Student: The target is archaeal large ribosomal subunit protein uL23: MVLKHVLPSEKATLMIDAENKLPFVVDLRANRAEIKREVEIVFETPVKSVRTMISSKGKKKAIIEFEDEGKAKEVGTSLGIL

The starting antibody Fv, numbered sequentially along its heavy (HC) and light (LC) chains, is: VH: QVQLQESGPGLVKPSETLSLTCTVSGFSMRFASWHWVRQAPGKGLEWLGVIGIRGNTNYNTPFTSRLTISVDTSKNQFSLKLSSVTAADTAVYYCAREVPKYIPHWGQGTLVTVSS VL: EIVLTQSPDFQSVTPKEKVTITCRASQSVSNYLHWYQQKPDQSPKLLIKHASTLLSGIPSRFSGSGSGTDFTLTINSLEAEDAATYYCQQTNSLPYTFGQGTKLEIK

The predicted pose of the binder on its target:
Amino acid sequence: MVLKHVLPSEKATLMIDAENKLPFVVDLRANRAEIKREVEIVFETPVKSVRTMISSKGKKKAIIEFEDEGKAKEVGTSLGIL
Amino acid sequence: QVQLQESGPGLVKPSETLSLTCTVSGFSMRFASWHWVRQAPGKGLEWLGVIGIRGNTNYNTPFTSRLTISVDTSKNQFSLKLSSVTAADTAVYYCAREVPKYIPHWGQGTLVTVSS
Amino acid sequence: EIVLTQSPDFQSVTPKEKVTITCRASQSVSNYLHWYQQKPDQSPKLLIKHASTLLSGIPSRFSGSGSGTDFTLTINSLEAEDAATYYCQQTNSLPYTFGQGTKLEIK
Repeated sequence: MVLKHVLPSEKATLMIDAENKLPFVVDLRANRAEIKREVEIVFETPVKSVRTMISSKGKKKAIIEFEDEGKAKEVGTSLGIL
Repeated sequence: QVQLQESGPGLVKPSETLSLTCTVSGFSMRFASWHWVRQAPGKGLEWLGVIGIRGNTNYNTPFTSRLTISVDTSKNQFSLKLSSVTAADTAVYYCAREVPKYIPHWGQGTLVTVSS
Repeated sequence: EIVLTQSPDFQSVTPKEKVTITCRASQSVSNYLHWYQQKPDQSPKLLIKHASTLLSGIPSRFSGSGSGTDFTLTINSLEAEDAATYYCQQTNSLPYTFGQGTKLEIK
């Protein structure tokens, strides 16, 4: 399983509301295709794009953009970060 | 394939605590909300409550003083405790998994009878 | 709390006929309204999510429509296996609620 946990923060809340995006910490070795597939399986919703980056602490982050409008807010609420 | 299975005693005495466990197989609990729903014999579906991955809960109003839902992610389980039961708590109890914002995955249900 | 009222409570129907079941919400639930089928001694089975989207494997004779407060489940040509109790459910806001159910029987 490549998804580790969601990243709750003030910046995450702004992404959810403004861009329909949700940040996660993922396995360091995961590629964007693996991340997209797992998000689509776990949340049963289509993903528009995935962007990855390495944080200053050496953790891999993934910014998930959802296809369906308002989905990042639905996911964030279901995960208890809103 | 995801599966949910309820387990616990089928008979509980009045005034005691009803305790059930839902065992989840096929995926991690970290990315869903986990629900309990019940159905008294011959009656409709009644939503009891939900627990999220952070341990946050929301209980239906009639149950706020008697209901506790907890999660143990290391065992892939979540549990229900309903205190001070009466015959009115006799029902089939279902556990269910919400994906945002609908509930496609249900356990088979377990009948709990409250009787002397 | 959002109350869902289904109509009718009970209906006896002839196979191949069209069946319409309604669900009215006490306040708007947007499209967060879902339809379940439940046969005796079985768990509820989700048929339609978000008012109108059929789940995979559900026969195309089932359809849903509506938004806001007024919703409809339609079975275009009833099959004998469709005899069951049907529930609407809202997930717009907690507590989640179900309609009281509609029982369909075959004549």

Tutor: All structures and binding effects here are computed estimates, untested by experiment.

Student: Suppose the first round brings HC Val99Leu. Is the antibody a poorer binder?

Tutor: Yes, it is predicted to be poorer. Valine rests against target Phe43 and Glu44. The leucine variant has no reliable modelled placement, so the cause is unclear.

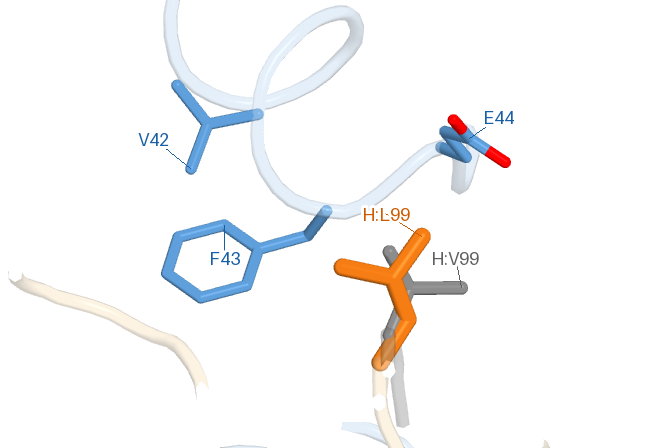
HC Val99Leu beside target Val42, Phe43 and Glu44, with the old side chain gray, the new one orange and target residues blue. Only one of the repeated predictions is pictured each time, with dashes for its possible hydrogen bonds; the discussion ignores those that don't recur across predictions.

Student: Is HC Pro100Thr likely to make the incumbent, our best design so far, stickier?

Tutor: No, it is predicted to be less sticky. Proline touches target Phe43, Glu74, Val75 and Ser78, and its backbone hydrogen-bonds to Lys71. Its ring may brace the loop, but threonine's placement is uncertain.

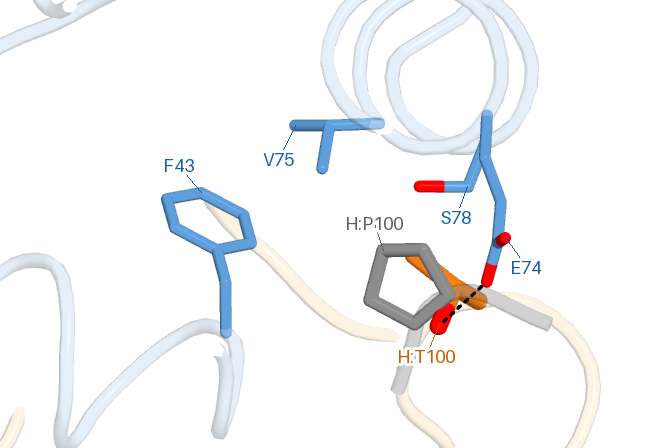
HC Pro100Thr with target Phe43, Glu74, Val75 and Ser78.

Student: Any binding benefit from HC Phe31Tyr?

Tutor: None, it's a large predicted liability. Phenylalanine nestles among target Met1, Leu3, His5, Phe24, Val42, Phe43 and Leu79. This mostly greasy pocket may resist a buried hydroxyl, though no dependable structure shows it.

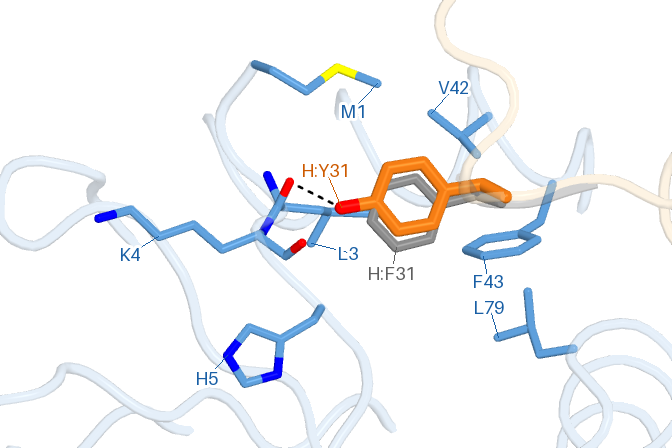
HC Phe31Tyr with target Met1, Leu3, His5, Val42 and Phe43.

Student: What is the expected effect of HC Phe31Pro?

Tutor: It is expected to diminish binding. Proline probably cannot fill the pocket as the aromatic ring does, although its position is unresolved.

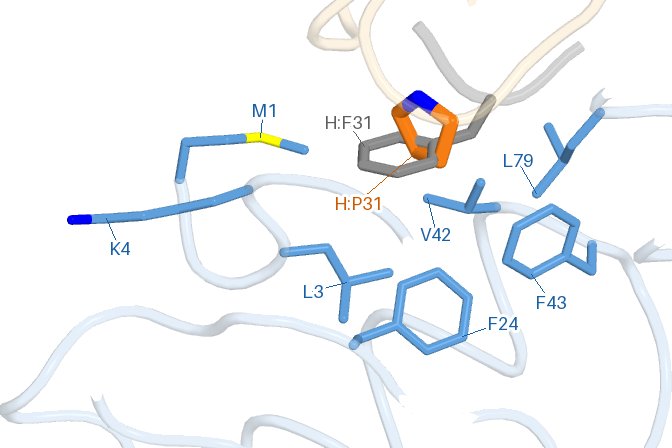
HC Phe31Pro with target Leu3, Phe24, Val42 and Phe43.

Student: Suppose LC Tyr32Val is present. Does binding suffer?

Tutor: Yes, in the prediction, so the start remains the incumbent. Tyrosine lies against target Glu74 and hydrogen-bonds to it. Valine lacks that reach and hydroxyl, a plausible cause, but the variant cannot be placed reliably.

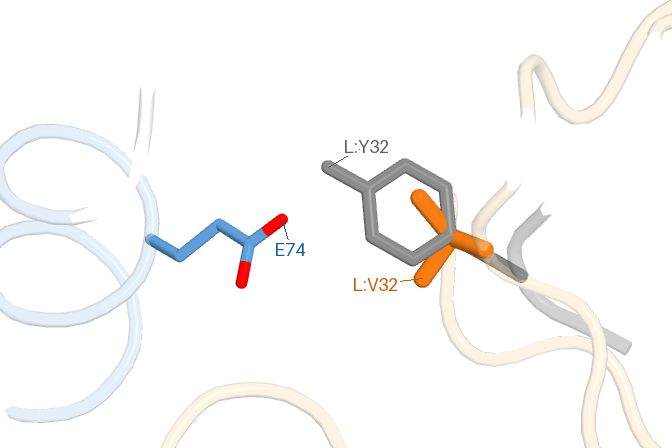
LC Tyr32Val with target Glu74.

Student: Is HC Lys101Met likely to make it stickier?

Tutor: Yes, it is predicted to be stickier and becomes the incumbent. Methionine keeps lysine's contact with target Glu74 and adds Thr77, suggesting that packing matters more than charge here. Meanwhile, HC Phe31 loses target Leu79, and HC Pro100 its bond to target Lys71.

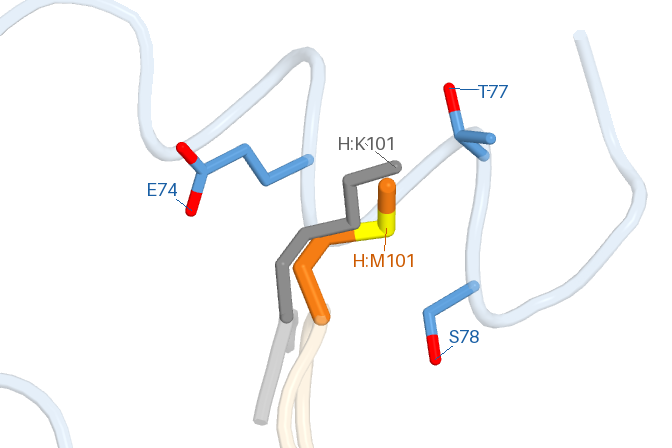
HC Lys101Met with target Glu74, Thr77 and Ser78.

Student: Any benefit from HC Arg30Ile with LC Asn31Lys?

Tutor: Yes, a predicted benefit, and both carry forward. Isoleucine only grazes target Lys4, whose backbone arginine hydrogen-bonds. The new lysine forms a salt bridge with target Glu74, whereas asparagine has no stable contact. The bridge may outweigh the lost bond, but neither change is tested alone.

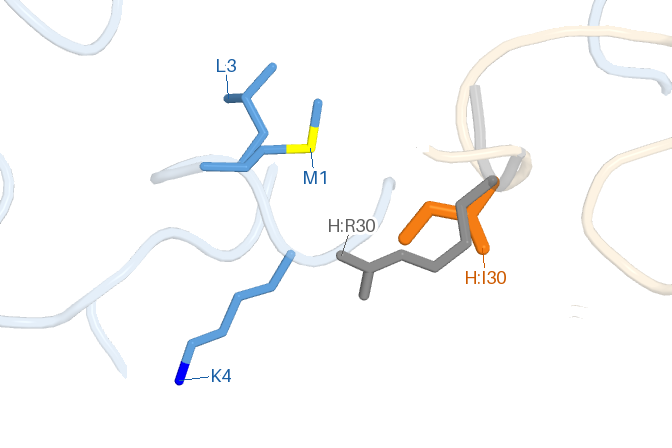
HC Arg30Ile with target Met1, Leu3 and Lys4.

Student: What should I expect from HC Ser28Met?

Tutor: It is expected to enhance binding, and it stays. Both residues touch target Met1, but methionine offers more nonpolar surface. Elsewhere, HC Ile53 and Arg54 gain contact with target Ile81, and HC Glu98 with target Ser78, so the benefit may be partly indirect.

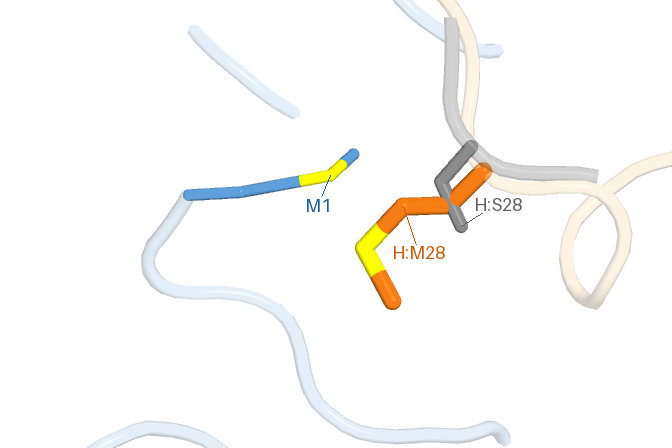
HC Ser28Met with target Met1.

Student: Suppose HC Glu98Asp and HC Tyr102His come together. A poorer binder?

Tutor: Yes, predicted to be far poorer. The shorter aspartate keeps glutamate's hydrogen bond to target Ser78 but no longer packs there, and histidine loses tyrosine's faint touch on target Glu44. HC Ile53 and Arg54 also leave target Ile81. Looser packing may explain it, with either change responsible.

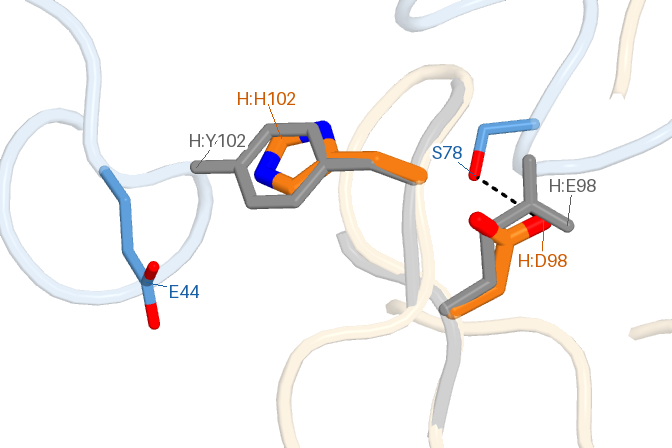
HC Glu98Asp and Tyr102His with target Glu44 and Ser78.

Student: Is HC Val99Leu likely to make the present incumbent stickier?

Tutor: No, predicted binding is about unchanged, so valine stays. Leucine also touches target Glu44 and adds a backbone hydrogen bond to Ser78. Losses may offset that: HC Ile53 leaves target Leu79 and Ile81. Compared with the first round, this suggests that a change's effect depends on the surrounding sequence.

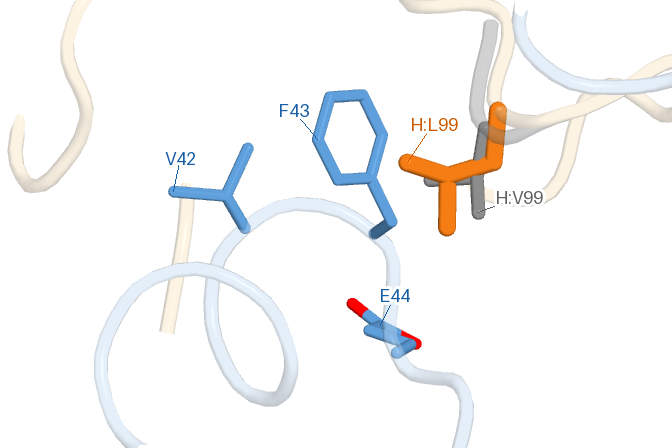
HC Val99Leu with target Val42, Phe43 and Glu44.

Student: Any benefit from HC Arg54Lys with HC Val99Glu?

Tutor: None, the pair is a large predicted liability. Arginine lies against target Pro8 and Ile81, while lysine merely brushes Pro8. Glutamate puts a negative charge beside target Glu44, which loses its salt bridge with HC Arg97. Repulsion and lost packing may both contribute.

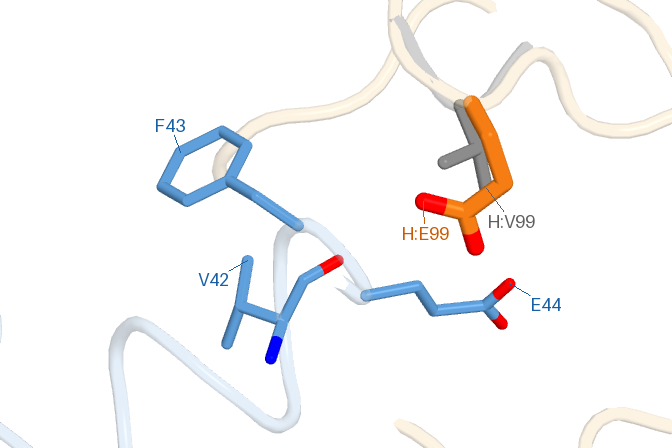
HC Val99Glu with target Val42, Phe43 and Glu44.

Student: What is the expected effect of HC Phe27Leu?

Tutor: It is expected to weaken binding. Phenylalanine reaches target Val42, while leucine, perhaps too short, makes no lasting contact. HC Ile53 and Arg54 also lose target Ile81.

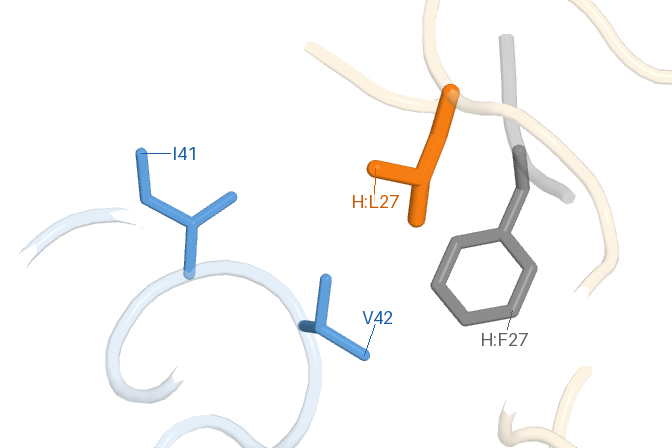
HC Phe27Leu with target Ile41 and Val42.

Student: Suppose we have LC Tyr32Lys. Is binding poorer?

Tutor: Yes, much poorer in the prediction. Lysine replaces tyrosine's hydrogen bond to target Glu74 with a salt bridge, but LC Lys31 loses its own. The neighbouring lysines may compete for one carboxylate.

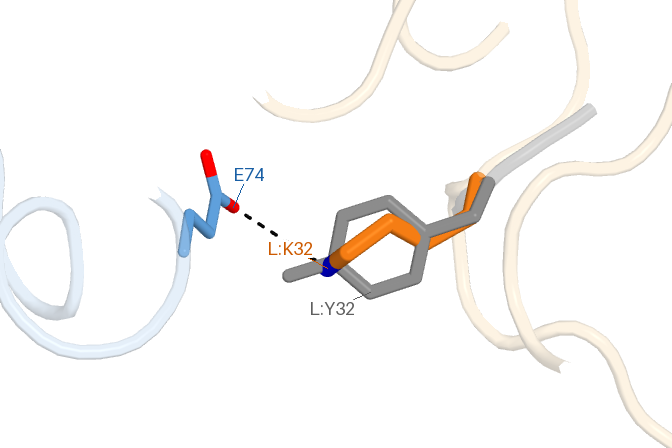
LC Tyr32Lys with target Glu74.

Student: Are HC Ser33His and HC Met101His together likely to make it stickier?

Tutor: No, it is predicted to be far less sticky. HC His33 keeps serine's bond to the backbone of target Ser78, adding packing and hydrogen bonding there. HC His101 bonds to the backbone of target Glu74 but loses Thr77, and HC Arg54 leaves target Pro8 and Ile81. The new polar contacts apparently don't repay the lost packing, though blame cannot be divided.

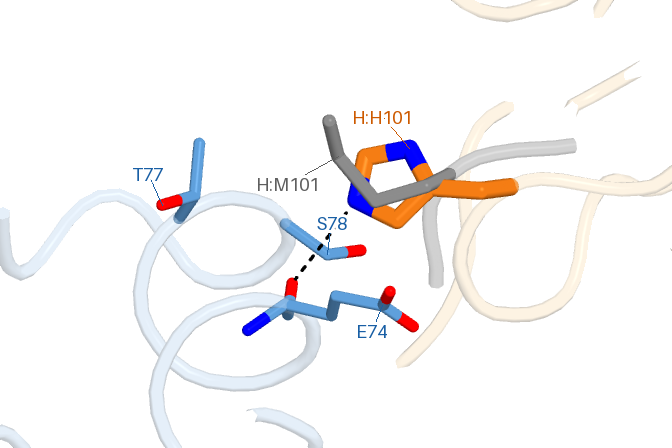
HC Met101His with target Glu74, Thr77 and Ser78.

Student: Any benefit from HC Ile30Arg with HC Val99Met?

Tutor: Yes, a predicted benefit, giving a new incumbent. Isoleucine by now touches target His5; the restored arginine instead hydrogen-bonds to the backbone of target Leu3 and Lys4. Flexible methionine keeps valine's contact with target Glu44, adding Phe43 and a backbone bond to Ser78. These joint gains seem to outweigh the bonds that HC Arg97 and His105 lose with target Glu44.

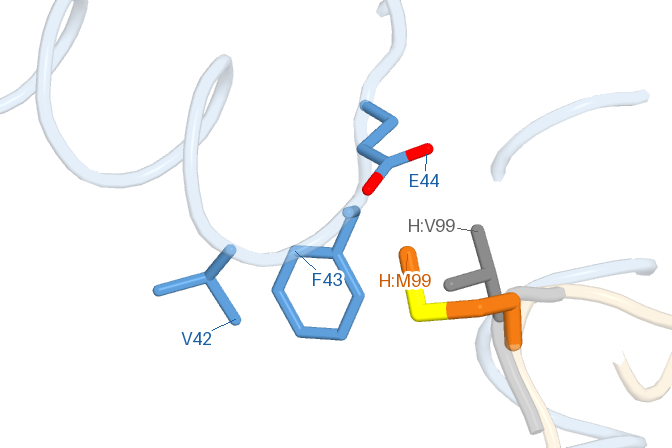
HC Val99Met with target Val42, Phe43 and Glu44.

Student: What effect is expected from HC Arg54Leu?

Tutor: It is expected to enhance binding and is kept. Like arginine, leucine sits against target Pro8 and Ile81, nonpolar residues that probably suit an uncharged partner. HC Ile53 also gains target Val6.

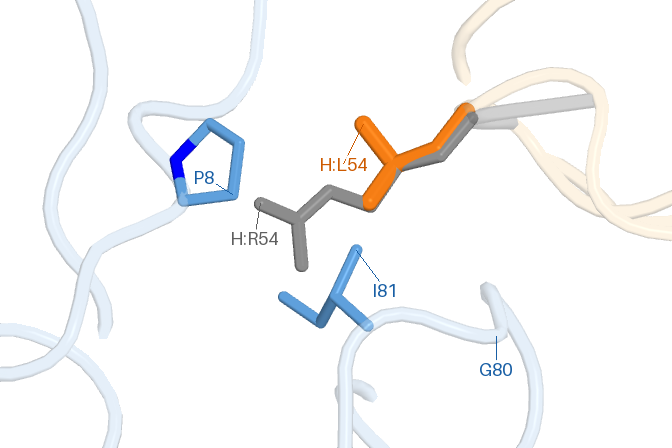
HC Arg54Leu with target Pro8, Gly80 and Ile81.

Student: Suppose HC Gly52Thr and LC Tyr32Trp are added. A poorer binder?

Tutor: Yes, predicted to be poorer. Glycine skims target Leu79, whereas threonine meets Gly80, and HC Ile53 and Asn56 lose their hydrogen bonds to that stretch of backbone, possibly through crowding. Tryptophan touches target Glu74 without tyrosine's hydrogen bond. Either change could be responsible.

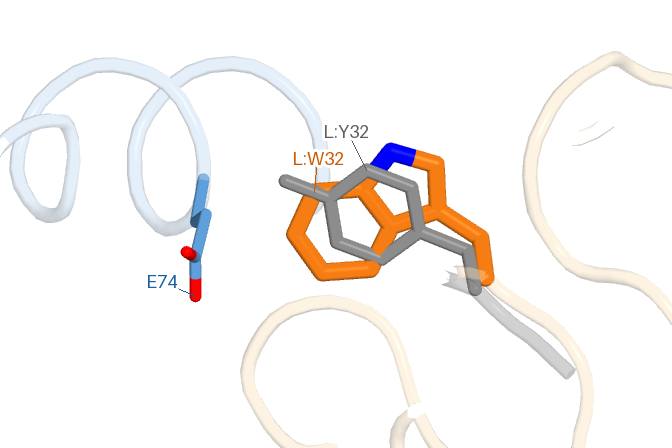
LC Tyr32Trp with target Glu74.

Student: Which design is best overall?

Tutor: The one carrying HC Ser28Met, Arg54Leu, Val99Met and Lys101Met, plus LC Asn31Lys. It has a confidently modelled interface and is predicted to bind far better than the start: VH: QVQLQESGPGLVKPSETLSLTCTVSGFMMRFASWHWVRQAPGKGLEWLGVIGILGNTNYNTPFTSRLTISVDTSKNQFSLKLSSVTAADTAVYYCAREMPMYIPHWGQGTLVTVSS VL: EIVLTQSPDFQSVTPKEKVTITCRASQSVSKYLHWYQQKPDQSPKLLIKHASTLLSGIPSRFSGSGSGTDFTLTINSLEAEDAATYYCQQTNSLPYTFGQGTKLEIK

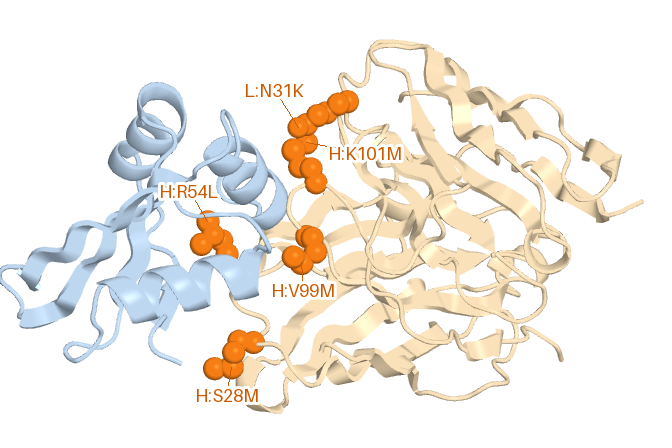
The final complex, with the target pale blue, the binder pale orange and side chains differing from the start as orange spheres.

Student: What does this target want from a binder?

Tutor: The predictions favor broad nonpolar packing. That means HC Phe31 in the pocket around target Leu3, Phe24 and Phe43, HC Phe27 on target Val42, and HC Pro100 against target Phe43 and Val75. Methionines suit HC 28, 99 and 101, though 99 is supported only by a paired change. Aliphatic HC Ile53 and Leu54 cover target Ile81.

Among polar contacts, they favor LC Lys31 and Tyr32 sharing target Glu74, while the best design keeps HC Arg30 on the target's backbone and HC Glu98 against target Ser78.

They argue against tyrosine or proline at HC 31, leucine at HC 27, threonine at HC 100 and replacing LC Tyr32. Paired changes also cast doubt on an acid beside target Glu44, and on gaining hydrogen bonds at the cost of packing.